User: The target is an MPN domain-containing protein from Enterobacterales, with this sequence: MSEITLQYTTSQATKELVERALRAIKSDFMAAESEPGIVSPAMFVDYLRLQLSDHEREHFCVIFLDNQNRIIEAEIIFSGTLDHVSIHPRIIARKALLRNAAAVLLAHNHPSGEVNPSQTDKTVTEHIVKCLSMLDIKTLDHMIVSPGENHYSFAEHGLL

The starting design is a 90-residue minibinder: GKARLLAEIDRQRRQLRREVRRAKRKYPRHAAEIERAGRSADRVFARIRRIVAAFPDTPENNAALRKRALSEMSLFMAYFSFHVHMIARQ

Here is the predicted structure of the unmutated complex.
Amino acid sequence: MSEITLQYTTSQATKELVERALRAIKSDFMAAESEPGIVSPAMFVDYLRLQLSDHEREHFCVIFLDNQNRIIEAEIIFSGTLDHVSIHPRIIARKALLRNAAAVLLAHNHPSGEVNPSQTDKTVTEHIVKCLSMLDIKTLDHMIVSPGENHYSFAEHGLL
Amino acid sequence: GKARLLAEIDRQRRQLRREVRRAKRKYPRHAAEIERAGRSADRVFARIRRIVAAFPDTPENNAALRKRALSEMSLFMAYFSFHVHMIARQ
Repeated sequence: MSEITLQYTTSQATKELVERALRAIKSDFMAAESEPGIVSPAMFVDYLRLQLSDHEREHFCVIFLDNQNRIIEAEIIFSGTLDHVSIHPRIIARKALLRNAAAVLLAHNHPSGEVNPSQTDKTVTEHIVKCLSMLDIKTLDHMIVSPGENHYSFAEHGLL
Repeated sequence: GKARLLAEIDRQRRQLRREVRRAKRKYPRHAAEIERAGRSADRVFARIRRIVAAFPDTPENNAALRKRALSEMSLFMAYFSFHVHMIARQ
């Protein structure tokens, strides 16, 4: 396996090197897990599949977390045809502030079975991240699930 | 510098241990499963610490590492919290 030579580089090159190293942790972690009780995205995905199992409509869910990453609340904030005019970052921000959330996890389902994010999904996520970051609220991941076995994590794909 | 970041990682590992103890007290019937989940999350934290320690100690490296490492640790802390939440709902 080719490894990046560690040396002093520009700030941008350093970001890429760090990101590559941290992605390698996730890969090693996933390859090593096999026992019940392993902490991973899989149980979160299974929960989301149960909560967002609608084969007809999209549901957009926000999980609000405190500053110790405990779950404060999970809420489906929109149901129906999702587009960027239907998901308003300020509403998510208001709900997060009212709960004193320090972080959120985002999730929605694709009834079609396709889990790759659309351009709309990416744009909405970017706007939510920007809005919440100005309020010191972290967006930890955005997970897309489907009725099938597949899921997509923005964090796993470096989009978060 | 790097020493500060490693100290912050160590603080987060101690926080995870506290959350594990809290969850085991709240759900004693599931203590063994909660303990396993806590060890699973801490293995990720330990690997992050090793990577941070292996990078050269420069301001640029430390800034990039701090942002990504702490964010990743927050994500796995949330996964632990969610795991406990799911155990409790059965």

Where does it sit?

Reply: Its third helix lies along a largely hydrophobic surface that includes target P41, M43, F44, Y47 and I71. Its second helix meets the target loop at G37 to V39 and the helix bearing I25 and F29, while its first reaches target R70. All structures and outcomes here are computed predictions, untested by experiment. Each step changes the template, meaning the best design so far, and is compared with it.

User: What happens with binder changes A41->K, L75->M and A78->Y together?

Reply: A41 rests against target V39 and L75 against target L140, while A78 grazes target L65, N69, L105 and L140. Predicted binding is greatly reduced. The complex is too uncertain to read contacts from. Added bulk may crowd the interface, but no single change can be blamed.

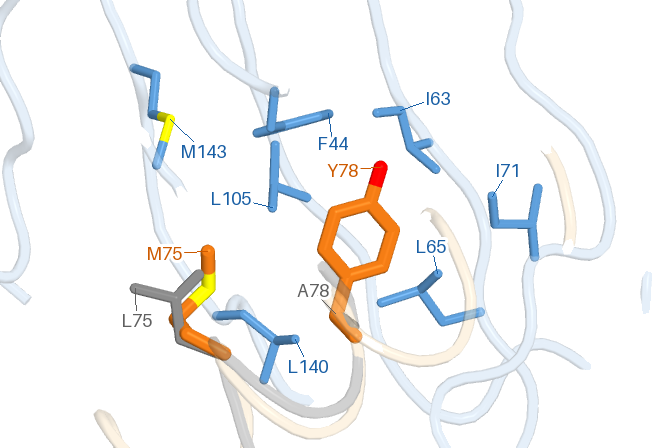
Binder A78->Y and L75->M are shown near target F44, L65, I71, L105 and L140, with old side chains gray, new ones orange and target residues blue. Each close-up shows one of several predicted models, with close polar atoms joined by dashes; the text goes by what most predictions agree on, which may be fewer bonds.

User: What about E19->L, F55->M and R89->M?

Reply: Binder E19 forms a salt bridge with target R70, F55 lies against target L6, L17, V18 and A21, and R89 brushes target Y47. This version comes out behind in the prediction, with no reliable placement. Losing the charge pair or the aromatic ring could each matter.

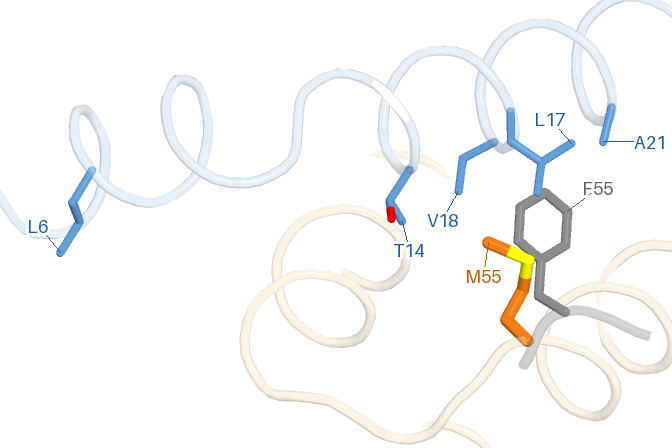
Binder F55->M is shown with target L6, L17, V18 and A21.

User: And E33->S alone?

Reply: Binder E33 only skims target G37. Predicted binding is unchanged, so the template stays. The serine makes no lasting contact, suggesting that the glutamate contributes little.

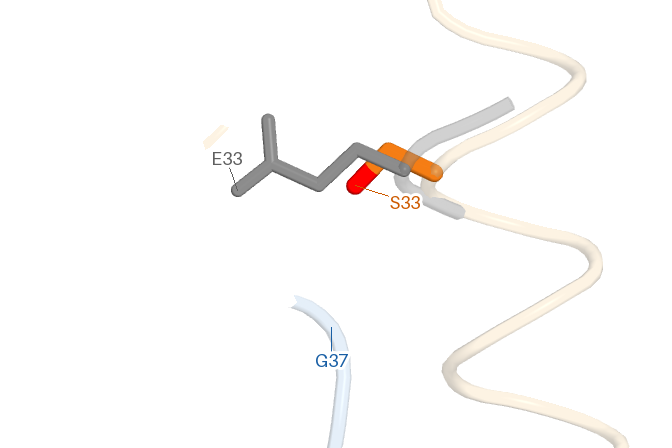
Binder E33->S is shown beside target G37.

User: How does N61->M fare?

Reply: Binder N61 makes faint contact with target T14. The calculation rates the two designs about equally. Methionine settles against T14, but binder F80 loses target V39, so one small gain may offset one small loss. The change is not kept.

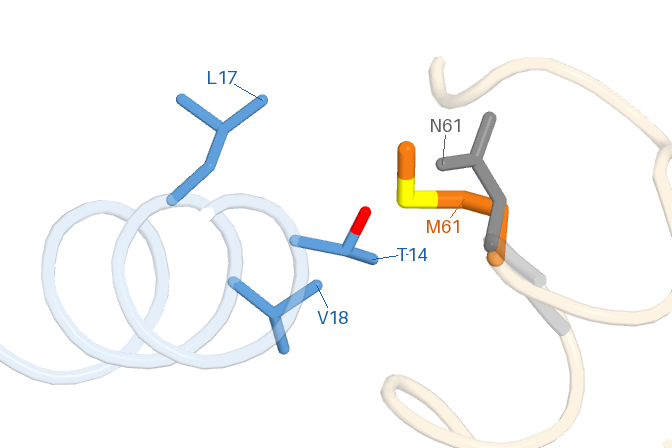
Binder N61->M is shown with target T14, L17 and V18.

User: What does F80->Q do?

Reply: Binder F80 leans on target V39. The variant is expected to be a weaker binder. Glutamine hardly reaches V39, and binder S40 and Y79 also lose contacts with that loop. A flexible polar side chain probably covers the valine less well than a broad ring.

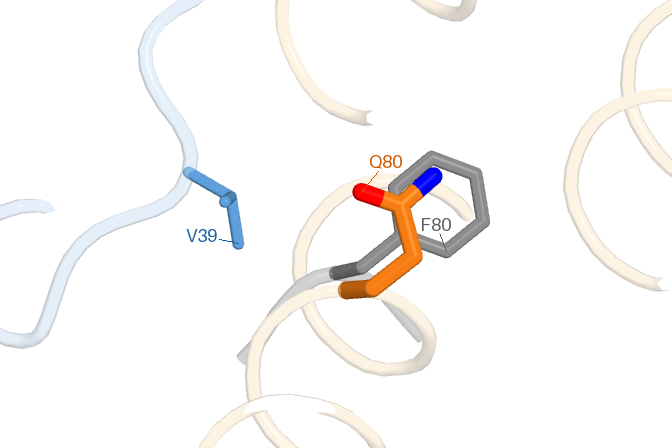
Binder F80->Q is shown beside target V39.

User: What about R43->M, Y79->M and R89->I?

Reply: Binder Y79 sits against target S40, P41 and F44, while R43 and R89 lightly touch target I38 and Y47, respectively. The combination is strongly disfavored by the calculation, and its position on the target is uncertain. Removing the well-seated tyrosine is a plausible cause, though the other changes may share the blame.

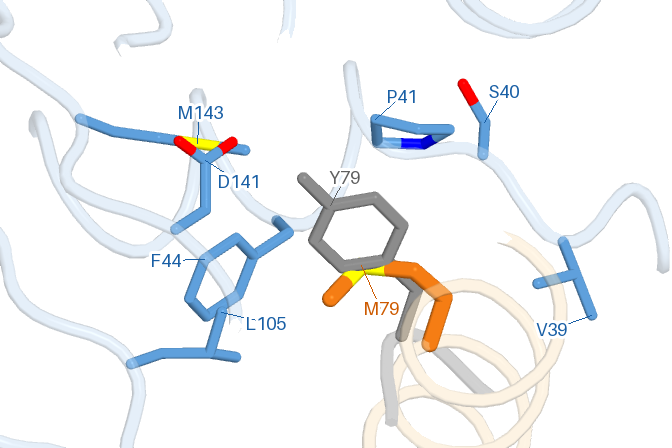
Binder Y79->M is shown with target S40, P41, F44 and their neighbors.

User: And H85->W?

Reply: Binder H85 contacts target I71. Predicted binding is improved, and this becomes the template. Tryptophan keeps I71 and extends to target Y47 and A74, while binder A78 closes on target L65. The larger, less polar ring likely covers hydrophobic surface that histidine leaves open.

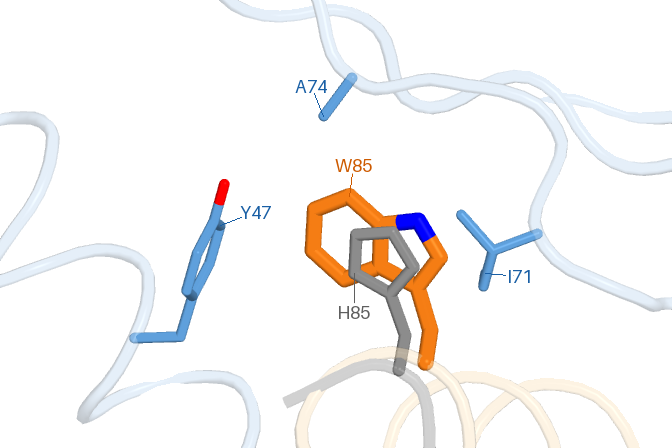
Binder H85->W is shown with target Y47, I71 and A74.

User: Does Q90->R make a difference?

Reply: Q90, the binder's last residue, has no persistent contact with the target. The prediction comes out level, and the template stays. Arginine finds no partner either, as might be expected at an exposed chain end.

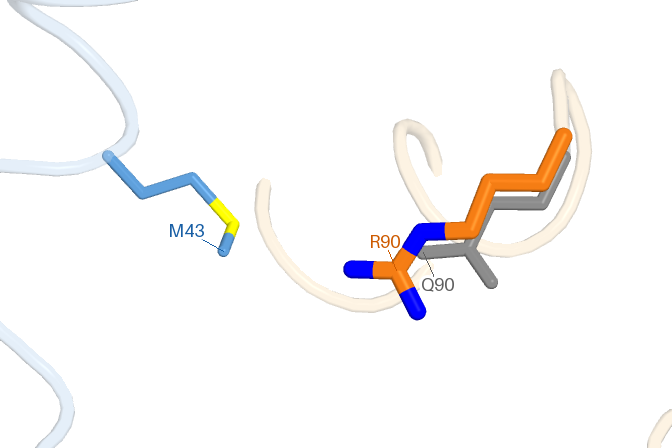
Binder Q90->R is shown with target M43.

User: What happens with E19->Q, F80->W and W85->H?

Reply: Binder E19 pairs with target R70, F80 touches target V39, and W85 spans target Y47, I71 and A74. Predicted binding is weaker. Q19 gives up the salt bridge but still touches R70 and hydrogen-bonds to the backbone of target Q68. W80 retains V39, while H85 loses its hold on the target. Undoing the tryptophan at 85 probably contributes, leaving the other two changes hard to judge.

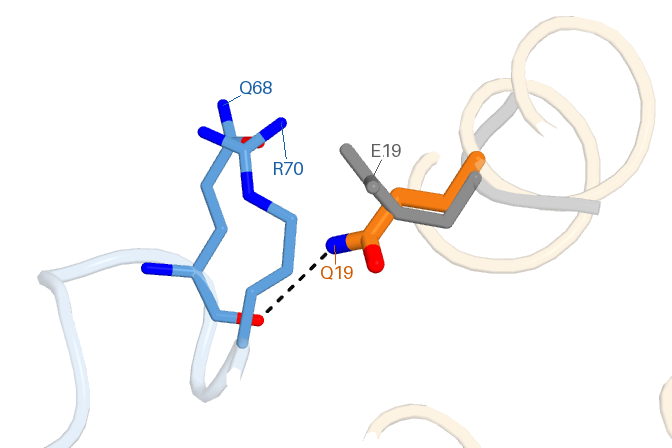
Binder E19->Q is shown with target Q68 and R70.

User: What about I51->L?

Reply: Binder I51 lies against target A21, L22 and I25. Predicted binding stays about the same, so the change is set aside. Leucine touches the same residues, suggesting that the exact branching matters little here.

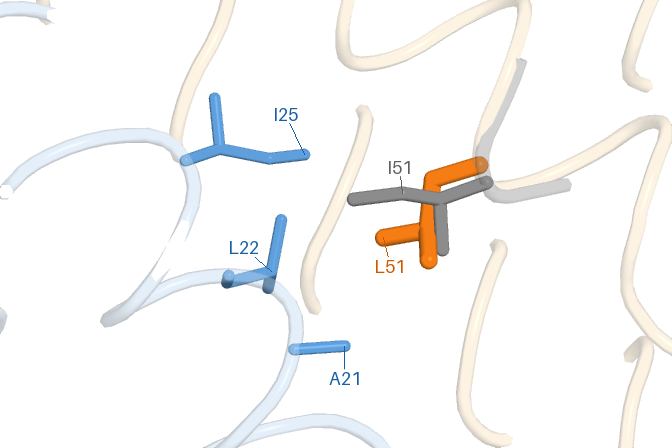
Binder I51->L is shown with target A21, L22 and I25.

User: And Q15->S, H83->T and W85->V together?

Reply: Binder Q15 brushes target Q68, H83 meets target G37 and M43, and W85 covers target Y47, I71 and A74. The calculation disfavors this set. S15 hydrogen-bonds to Q68 and T83 contacts target V39 and M43, but V85 only grazes I71. Valine may be too short to replace the large ring, although its effect is not isolated.

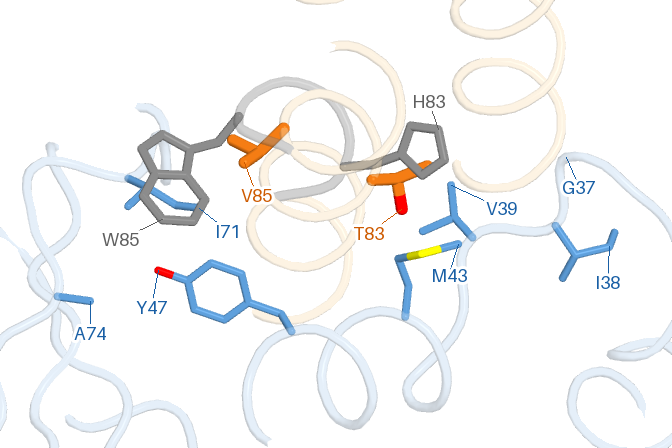
Binder W85->V and H83->T are shown with target G37, V39, M43, Y47, I71 and A74.

User: How does A41->I turn out?

Reply: In this template, binder A41 is in slight contact with target V39. The variant comes out behind in the prediction. Isoleucine presses against V39, but binder S40 loses both its hydrogen bond to that residue's backbone and its contact with target I38. The added bulk probably disturbs the fit along this loop.

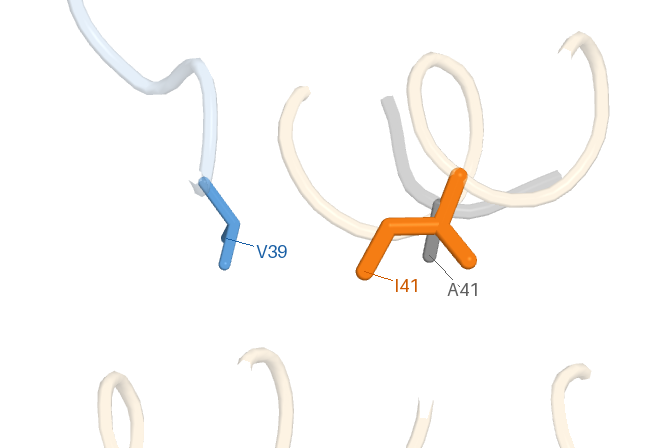
Binder A41->I is shown beside target V39.

User: What does E33->Q do?

Reply: Binder E33 still just skims target G37. Predicted binding is unchanged, and the template stays. Like serine, glutamine makes no consistent contact, so the negative charge seems dispensable.

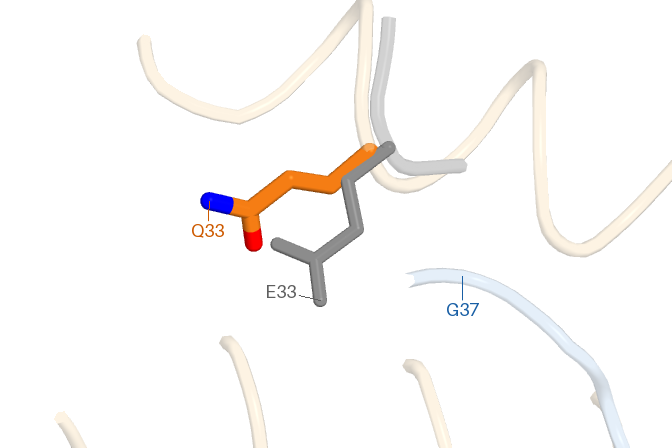
Binder E33->Q is shown beside target G37.

User: And F80->L?

Reply: Binder F80 rests on target V39. Predicted binding is reduced. Leucine scarcely meets V39, and binder W85 loses target A74. Since both leucine and glutamine fall short, the reach and shape of the ring seem to matter beyond hydrophobicity alone.

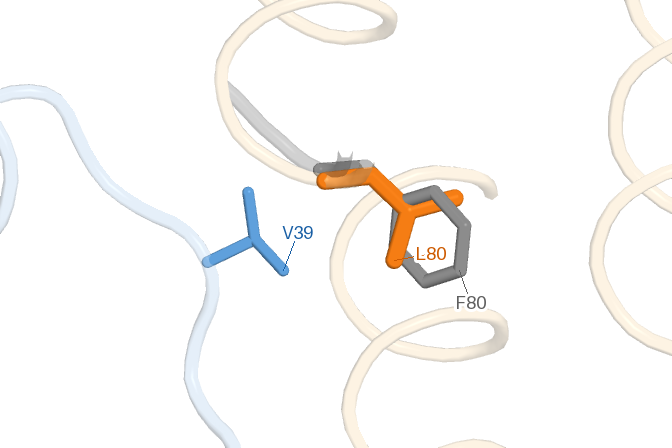
Binder F80->L is shown beside target V39.

User: What about E33->S, A78->F and Q90->R?

Reply: Binder E33 grazes target G37, A78 touches target L65, and Q90 has no regular partner. This design is expected to be a stronger binder, and all three changes enter the template. F78 nestles among target F44, L65, I71 and L105, while S33 stays free and R90 brushes target M43.

The changes at 33 and 90 each make no difference alone on earlier templates, which points toward the ring filling a hydrophobic pocket, though A78->F is never tried by itself. Tyrosine at 78 belongs to an earlier disfavored set, where either its hydroxyl or the accompanying changes could be responsible.

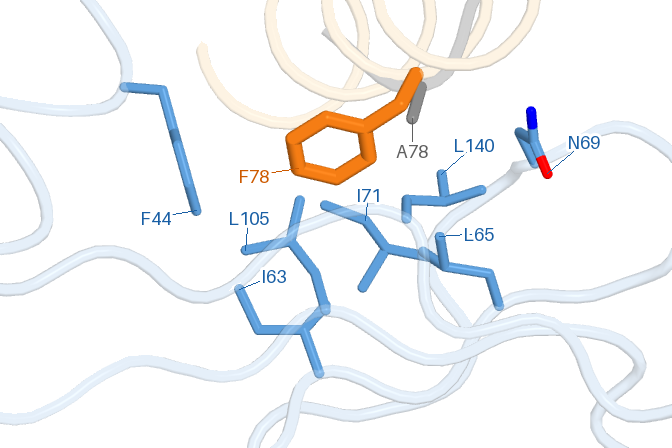
Binder A78->F is shown with target F44, L65, I71, L105 and their neighbors.

User: What happens with I51->Q?

Reply: Binder I51 now contacts target A21 and I25. The change is favored by the calculation and joins the template. Glutamine itself holds no stable contact, and the binder shifts on the target. Binder V44 and R47 leave target I25, and V44 also leaves target F29. Meanwhile, binder F76 gains target V39, H83 gains target I38, and R89 forms a backbone hydrogen bond with target K26. Releasing a hydrophobic contact that leucine preserves may let the third helix seat better, though the contacts do not establish why.

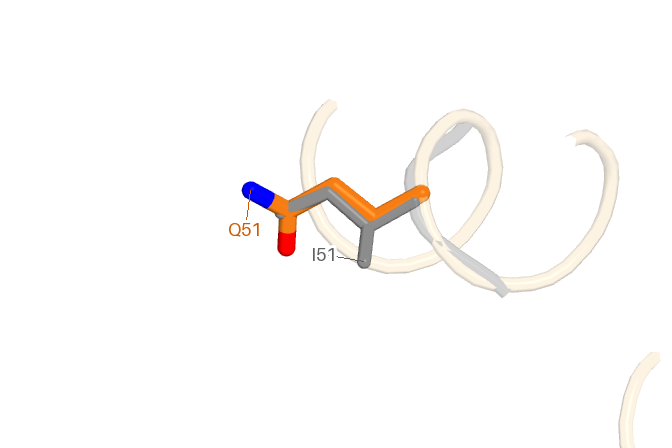
Binder I51->Q is shown with the old binder laid onto the new pose and no target residue close enough to draw.

User: And S74->I?

Reply: Binder S74 hydrogen-bonds through its backbone to target N69. Predicted binding is weaker, so serine stays. Isoleucine keeps that bond and adds contact with target L140, while binder W85 gains target E3. These contacts do not explain the decline.

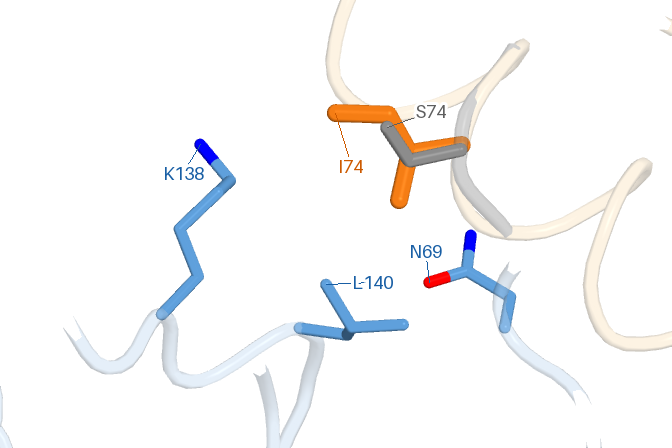
Binder S74->I is shown with target N69, K138 and L140.

User: Which design is best overall?

Reply: It is the template carrying E33->S, I51->Q, A78->F, H85->W and Q90->R: GKARLLAEIDRQRRQLRREVRRAKRKYPRHAASIERAGRSADRVFARIRRQVAAFPDTPENNAALRKRALSEMSLFMFYFSFHVWMIARR

Its predicted binding is far stronger than that of the starting design, and its interface is modelled with confidence.

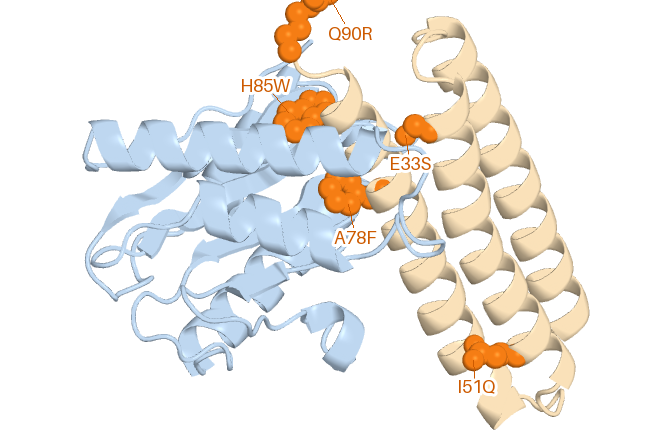
The final complex shows the target in pale blue and the binder in pale orange, with side chains that differ from the start as orange spheres.

User: So what does this target want from a binder?

Reply: The predictions favor a third helix rich in aromatic and other hydrophobic side chains. Binder F78 fills the pocket of target F44, L65, I71 and L105, and W85 covers target I4, Y47 and I71. Binder Y79 and F82 lie around target F44, L75 meets target L140, and H83, M86 and I87 gather at target F29. Of these, the large ring at 85 has the most direct support.

Polar contacts border this core. Binder E19 pairs with target R70, binder S74 and S81 hydrogen-bond to target N69, and binder S40 bonds to the backbone of target V39. At binder position 51, polar glutamine is favored over isoleucine. Positions 33 and 90 tolerate the polar swaps tried, although S33 bonds to the backbone of target F29 in the final pose.

The predictions argue against isoleucine at binder positions 41 and 74, and against a smaller residue at 85. They also disfavor glutamine or leucine at 80, though that evidence predates the shift in pose. Extra hydrophobic contact is not enough by itself: it seems to help where it fills open space without disturbing its neighbors.